The target is the bacterial large ribosomal subunit protein uL6.

Target sequence: MSKIGNRSIKIDPSKVSLMQTTTLLTIKGPLGENTIKLPKNLPLKFVVENDTIKVTNNNNLKQTKILHGTFNALVNNAVIGVTKGFEKKLILVGVGYRANVEGQFLNLQLGYSHPIKELIPNQLTVKVEKNTEITISGIKKELVGQFATEIRKWRKPEPYKGKGVLYFNEVIVRKQGKTAEGKK

Starting minibinder: GMTKLEEFMDWVYENFPEEYFQIVGVVEETAEEEGEEEAIELVKIMLEAWGDESAEEIYEAFLNR

Predicted complex (target, then binder):
Amino acid sequence: MSKIGNRSIKIDPSKVSLMQTTTLLTIKGPLGENTIKLPKNLPLKFVVENDTIKVTNNNNLKQTKILHGTFNALVNNAVIGVTKGFEKKLILVGVGYRANVEGQFLNLQLGYSHPIKELIPNQLTVKVEKNTEITISGIKKELVGQFATEIRKWRKPEPYKGKGVLYFNEVIVRKQGKTAEGKK
Amino acid sequence: GMTKLEEFMDWVYENFPEEYFQIVGVVEETAEEEGEEEAIELVKIMLEAWGDESAEEIYEAFLNR
């Protein structure tokens, strides 16, 4: 059983609620709601017991154990998303590199011959500070991560000067050119 | 080069985009903790569960793409 599939899912039941139909599991919280598509004849049950969401198996088949671990992780991420949200921060490093938000678009100046204009998905919020610090936020972990990766791909950090689109806490191991000291 | 898991997930994105977005984070975590073979198995089981095709049929369709 994987570690992510066995996490305890603690909630504040006054703020987080769980609603299930035959096809959907909906988790509601202070930041909004997230839905998880359910398979037909899913051999799992989702119940709230004492401030904990529990996933229980109807049988002991290996396939059911894989489903249990996967849905436990999906529910845990949904709870985090609707209570705290997911966030990824990027920083632009380079002379003249800048960003701004205009309407539904993130505009980037990354040294290309034209500016870059990226549509911000409706489910995400993007803020720019100091024209160089981009914060991507949303309820869905996967969408936040995917958008951050797409922005970074426009100008990945170069190893020599460390210029590019960096994750906020990223330390670039720079490859410095050999020192031309002429040592003898 | 791309690993088999990376190729499979690209194919899943193209053919099962809604399912892809639901599981891609779990797949990445599973690959890191348990290996790419376990992550591939997870994807096949999830697509079978949500759809009408067996895990074997899904994976054969990918291999014959």

All structures and binding outcomes here are computed predictions, with no experiments behind them.

## Variant 1: E29I, A49F

The binder's E29 touched target I4 and formed a salt bridge with K141, while A49 rested against target P39. Together, E29I and A49F probably left the binder holding on much less tightly.

F49 reached target Q63 and L67 as well, but I29 could not form the salt bridge, and binder V26 lost target T70 and L74. Those losses may have outweighed the new packing. The starting design remained the parent sequence.

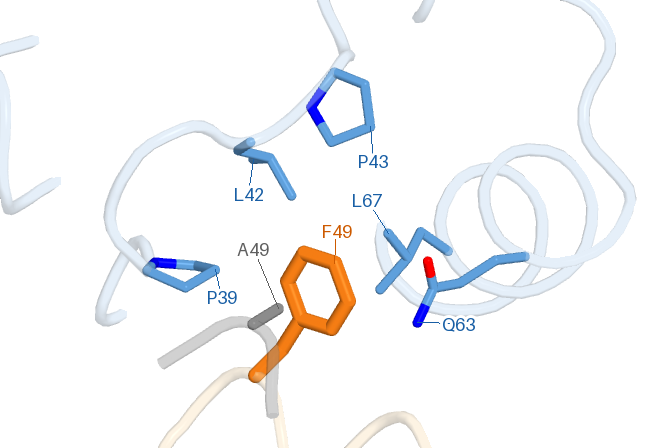
A49F near target P39, Q63 and L67, with the old side chain gray, the new one orange and target residues blue. In every panel, a dashed line is a polar contact in that particular model; the text follows the consensus of the predictions, so the two can differ.

## Variant 2: F21L, G25N

Binder F21 lay against target Q146, and G25 only grazed target E142. With F21L and G25N, binding was predicted to be tighter.

L21 settled against target E142, and N25 against K141. Giving position 25 a side chain plausibly filled a gap, though either replacement could be responsible. This became the parent sequence.

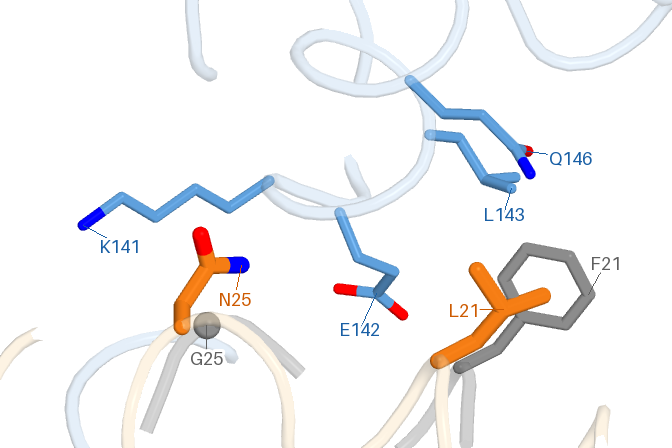
F21L and G25N beside target K141, E142, L143 and Q146.

## Variant 3: Y20R, W50Y

Binder Y20 had no lasting contact, while W50 touched target K37 and P39 and hydrogen-bonded to the K37 backbone. With Y20R and W50Y in place, the binder was expected to bind better.

Y50 kept those interactions and added target L38, suggesting that the smaller ring fitted more snugly. R20 stayed off the interface, although an indirect contribution is possible. Both were carried forward.

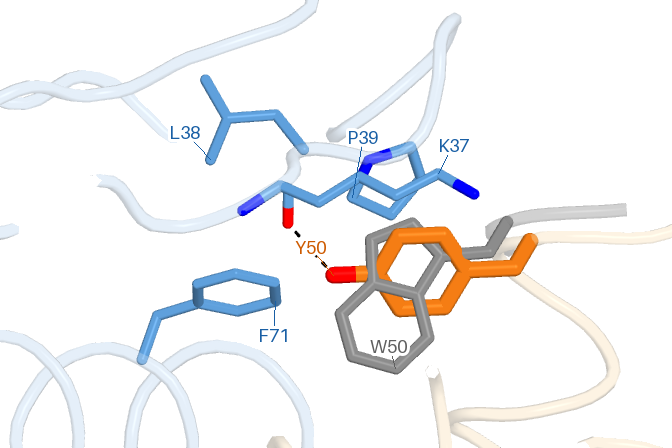
W50Y with target K37, L38, P39 and F71.

## Variant 4: Q22Y, E33Y

Both original residues hydrogen-bonded to the target's backbone, Q22 at K37 and E33 at K3 and I4. For predicted binding, Q22Y with E33Y was harmful.

The tyrosines leaned on target K37 and I4, respectively, but made none of those bonds. Ring packing was apparently a poor substitute, and the parent sequence stayed.

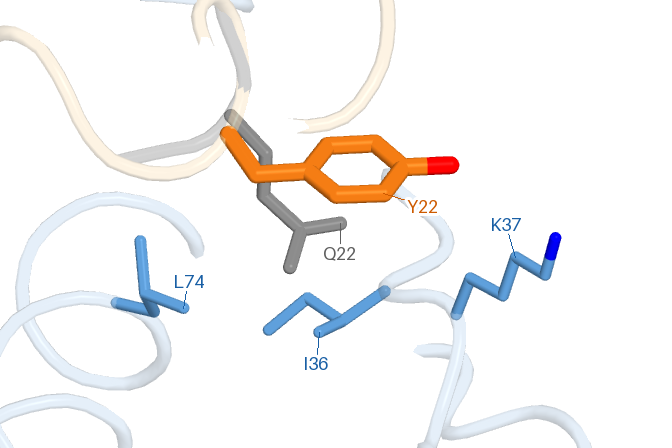
Q22Y near target I36, K37 and L74.

## Variant 5: E19A, V26F

Binder E19 brushed target K37, and V26 nestled against target T70, A73 and L74. Comparing E19A plus V26F with the parent sequence, the predicted advantage went to the parent by a wide margin.

A19 made no lasting contact, and F26 traded target L74 for G69. The binder shifted, breaking Q22's hydrogen bond to the target. The ring was probably too bulky for the valine's place.

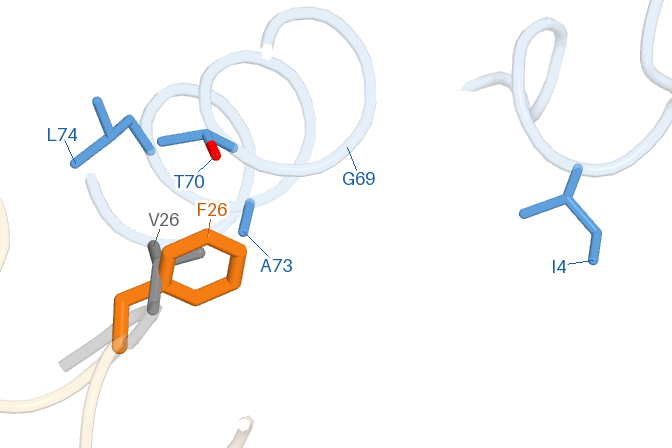
V26F among target G69, T70, A73 and L74.

## Variant 6: E29D, Y50R

Binder E29 touched target I4 and paired with R7 and K141, while Y50 covered target K37 to P39. According to the model, E29D and Y50R decreased binding.

D29 lost both salt bridges, likely for lack of reach. R50 lost the backbone hydrogen bond and only skimmed target P39 and K40. Neither was kept.

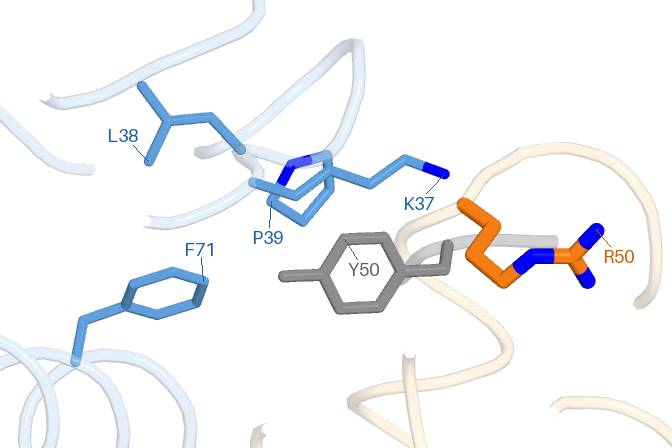
Y50R beside target K37, L38 and P39.

## Variant 7: E7K, L21F, T30V, M46N

Binder E7 was off the interface, and T30 grazed target I4. L21 touched target E142 and Q146, and M46 touched target T70 and F71. E7K, L21F, T30V and M46N together probably tightened binding.

The restored F21 now spread over target K140, E142, L143 and Q146, and N46 hydrogen-bonded to target T70. K7 and V30 added no contacts, and E29 lost its salt bridge to target K141. The broad ring contact and new hydrogen bond are plausible reasons, though neither was tested alone. All four replacements entered the parent sequence.

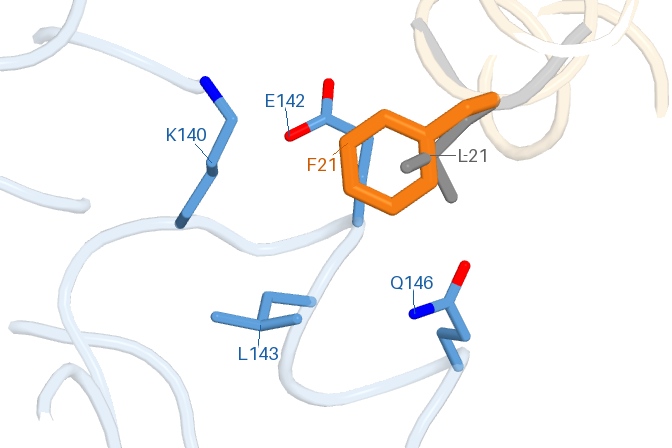
L21F with target K140, E142, L143 and Q146.

## Variant 8: E29D, E41Y

Binder E29 touched target I4 and paired with R7, while E41 barely reached target I66. The variant carrying E29D and E41Y was predicted to bind far more loosely than its parent.

Y41 packed against target I66, but D29 missed R7. Aspartate again seemed too short, despite having the same charge.

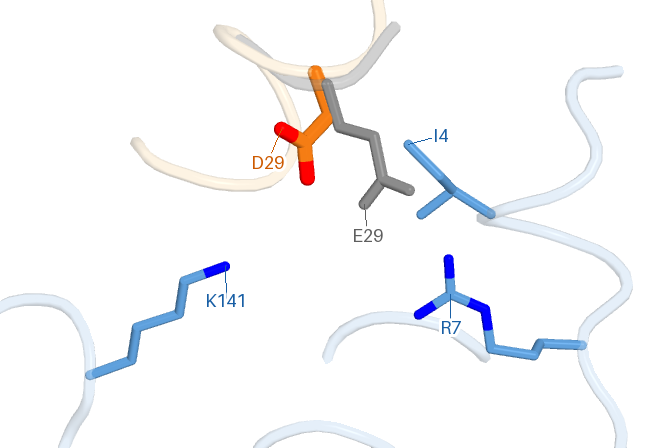
E29D near target I4, R7 and K141.

## Variant 9: Q22Y, N46L

Binder Q22 touched target I36, K37 and L74 and hydrogen-bonded to the K37 backbone, while N46 bonded to target T70. Making Q22Y and N46L was expected to give much worse binding.

Y22 and L46 still touched target K37 and T70, but both hydrogen bonds vanished. A new one from binder N25 to target N77 evidently did not compensate.

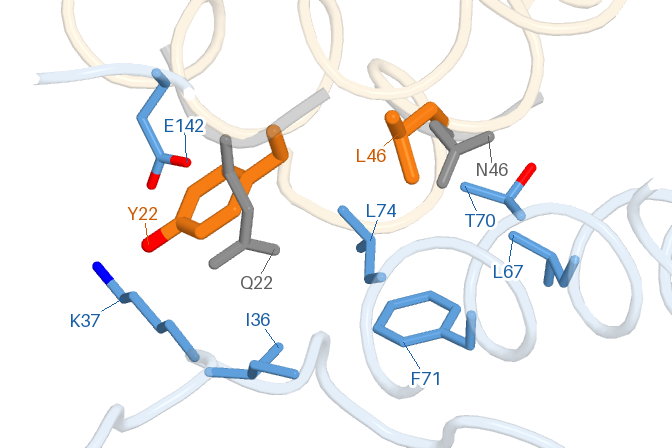
Q22Y and N46L with target I36, K37, T70 and L74.

## Variant 10: E29L, E34D, E41G, Y50W

Binder E29 paired with target R7, and Y50 held target K37 to P39. E34 and E41 lightly touched the target's N-terminus and I66, respectively. In the prediction, E29L, E34D, E41G and Y50W together were very harmful.

No reliable binding pose emerged, so contacts cannot explain the result. Leucine cannot form a salt bridge, and glycine may have destabilized its helix.

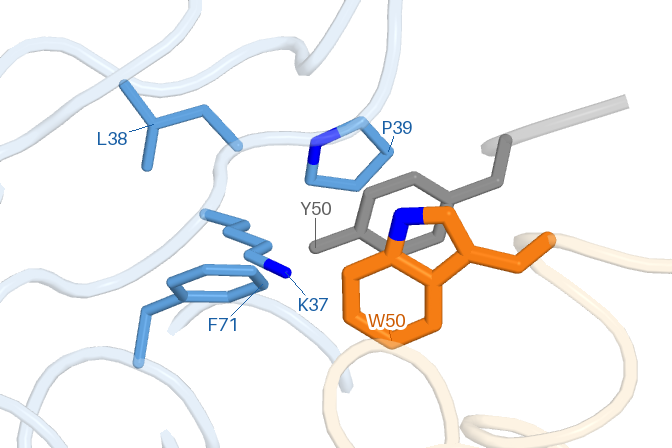
Y50W with target K37, L38, P39 and F71.

## Variant 11: E29R, E34M

Binder E29 sat against target I4 and R7, and E34 skimmed target M1, S2 and K3. Against E29R with E34M, the parent sequence had a large predicted advantage.

R29 kept target I4 but lost the salt bridge, and M34 made no lasting contact. Trading two acids for a positive and a neutral residue probably suited this basic region poorly.

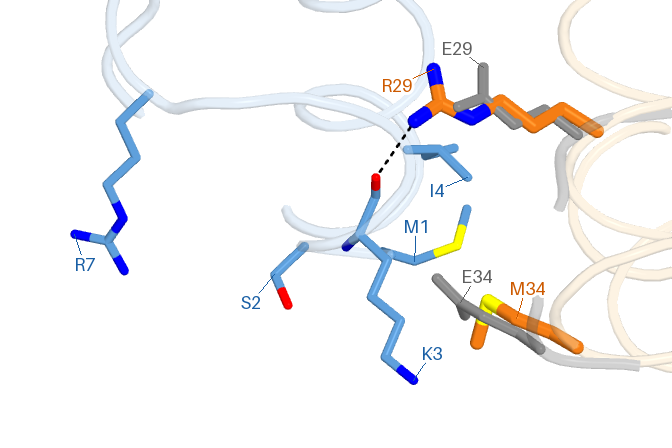
E29R and E34M near target M1, S2, K3, I4 and R7.

## Variant 12: E18I, F21Y

Binder E18 formed a salt bridge with target K37, and F21 spanned target K140, E142, L143 and Q146. In the model, E18I and F21Y sharply decreased binding.

I18 left the interface, though binder E19 took over the salt bridge. Y21 retained only target E142, hinting that its hydroxyl was hard to accommodate.

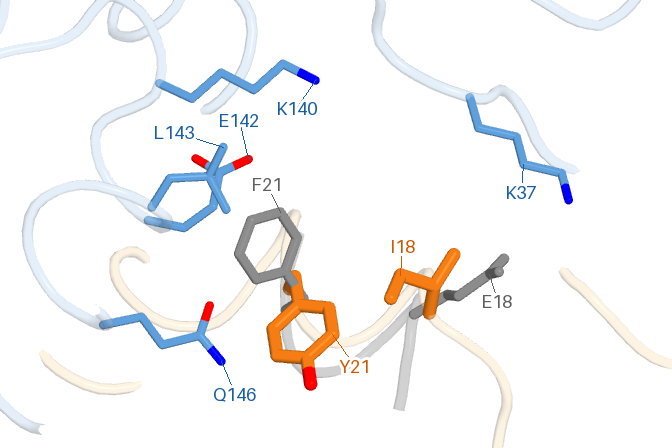
E18I and F21Y with target K37, K140, E142, L143 and Q146.

## Variant 13: Q22N, E29P

Binder Q22 bonded to the target's K37 backbone, and E29 paired with target R7. Q22N and E29P probably left binding much weaker.

Both interactions disappeared, and binder F21 lost target K140 and Q146. Asparagine was likely too short, while proline lacks a charge and may have distorted the helix.

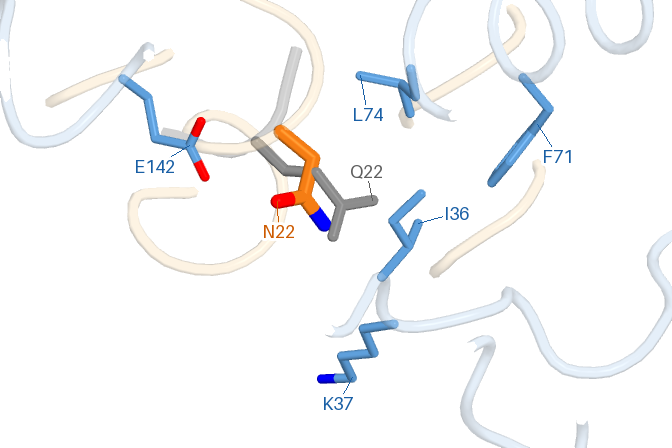
Q22N near target I36, K37, L74 and E142.

## Variant 14: E38R, Y50E

Binder E38 had no stable contact, whereas Y50 packed along target K37 to P39. With E38R and Y50E, predicted binding was far looser.

R38 came close to target K62, where like charges would repel. E50 only grazed target K37, suggesting that an opposite charge could not replace the ring's packing and hydrogen bond. Binder F21 also lost most of its contacts.

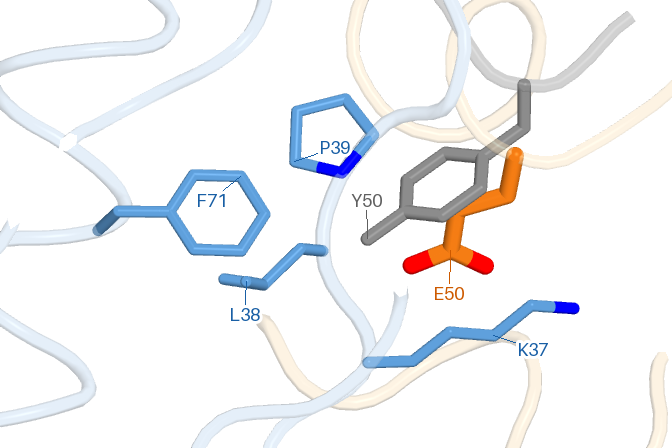
Y50E beside target K37, L38 and P39.

## Variant 15: V30M, N46L

Binder V30 brushed target I4, and N46 hydrogen-bonded to target T70. Given V30M and N46L, the binder was expected to bind much worse.

M30 also just brushed target I4, while L46 touched T70 without the hydrogen bond. As in variant 9, this pointed to the value of the asparagine's amide.

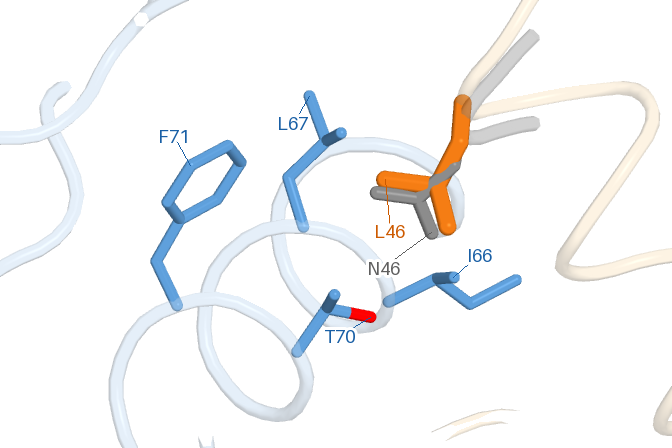
N46L among target I66, L67, T70 and F71.

## Variant 16: E18L, F21R, E34K, I45M

Binder E18 paired with target K37, F21 covered the patch around target L143, E34 skimmed the target's N-terminus, and I45 touched target Q63, I66 and L67. For modelled binding, E18L, F21R, E34K and I45M were strongly detrimental.

The binder shifted. L18 touched target E142, R21 hydrogen-bonded to Q146, K34 grazed S2, and M45 kept only I66. Lost packing and the missing salt bridge probably both contributed.

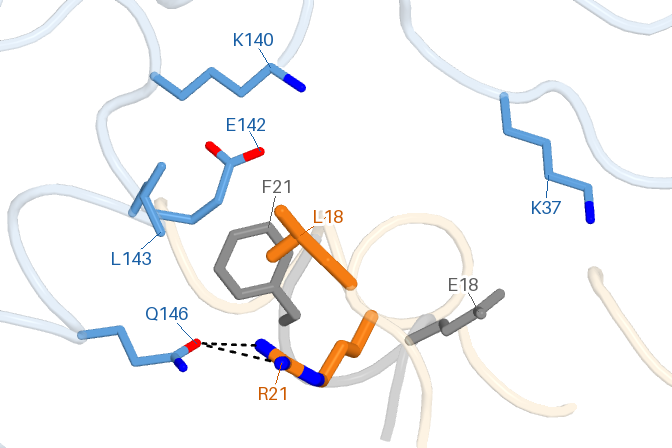
E18L and F21R with target K37, E142, L143 and Q146.

## Variant 17: E29R, E34D

Binder E29 engaged target I4 and R7, and E34 lightly touched target M1 to K3. Between E29R plus E34D and the parent sequence, the prediction favored the parent.

Neither new residue held a contact. Even with an acid kept at 34, arginine at 29 seemed a poor neighbor for target R7.

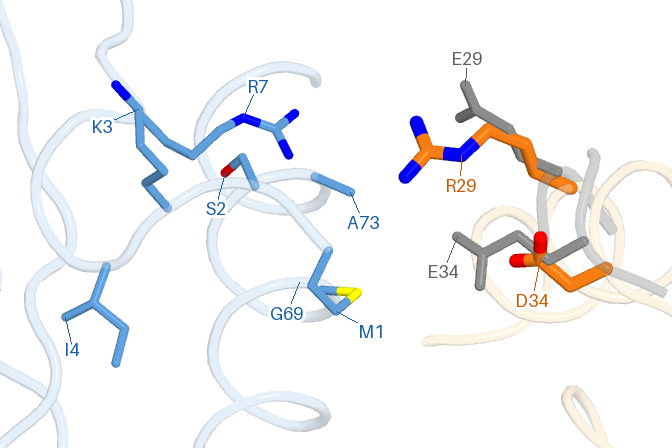
E29R and E34D near target K3, I4 and R7.

## Variant 18: F21R, A49H

Binder F21 packed against target K140, E142, L143 and Q146, and A49 against target P39 and L67. According to the model, F21R and A49H reduced binding.

H49 added target Q63, but R21 barely reached the patch the ring had covered, which was likely the greater cost.

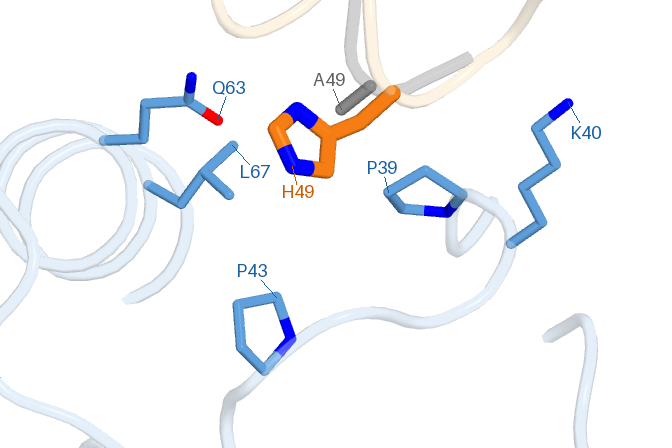
A49H beside target P39, Q63 and L67.

## What the predictions favor

Variant 7 was the best design, with a confidently modelled interface and much better predicted binding than the start. It carried E7K, Y20R, G25N, T30V, M46N and W50Y.

Final sequence: GMTKLEKFMDWVYENFPEERFQIVNVVEEVAEEEGEEEAIELVKINLEAYGDESAEEIYEAFLNR

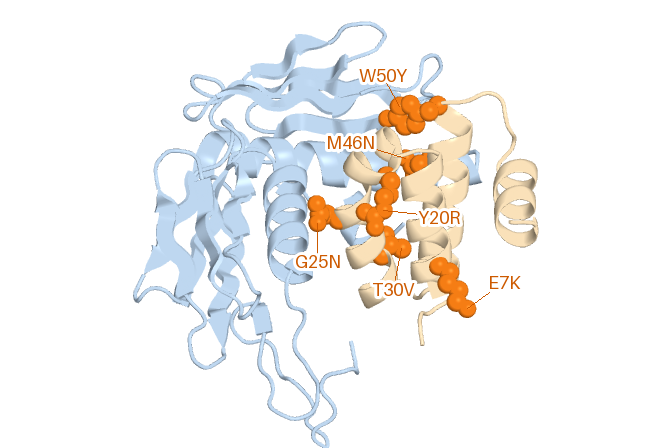
The final complex, with the target pale blue, the binder pale orange and side chains that differ from the start as orange spheres.

Replacements always came in groups, so preferences at single positions are inferences. On the binder's second helix, the predictions favor phenylalanine at 21 against the patch around target L143, asparagine at 25 beside target K141, and a compact valine at 26 against target A73 and L74. Glutamates at 18, 29 and 33 meet target K37, R7 and K3, and every variant that replaced E29 fared worse.

On the third helix, binder L42, I45 and A49 supply nonpolar packing across target I66, L67 and P39. Well-placed hydrogen bonds also appear to matter: binder Q22 and Y50 to the target's K37 backbone, and N46 to target T70.

The predictions discourage shortening the side chains at 22 and 29, trading hydrogen bonds for bulk, and putting large rings at 26 or 49. They also disfavor charged residues at 21 or 50, and positive charges facing this target's lysines and arginines.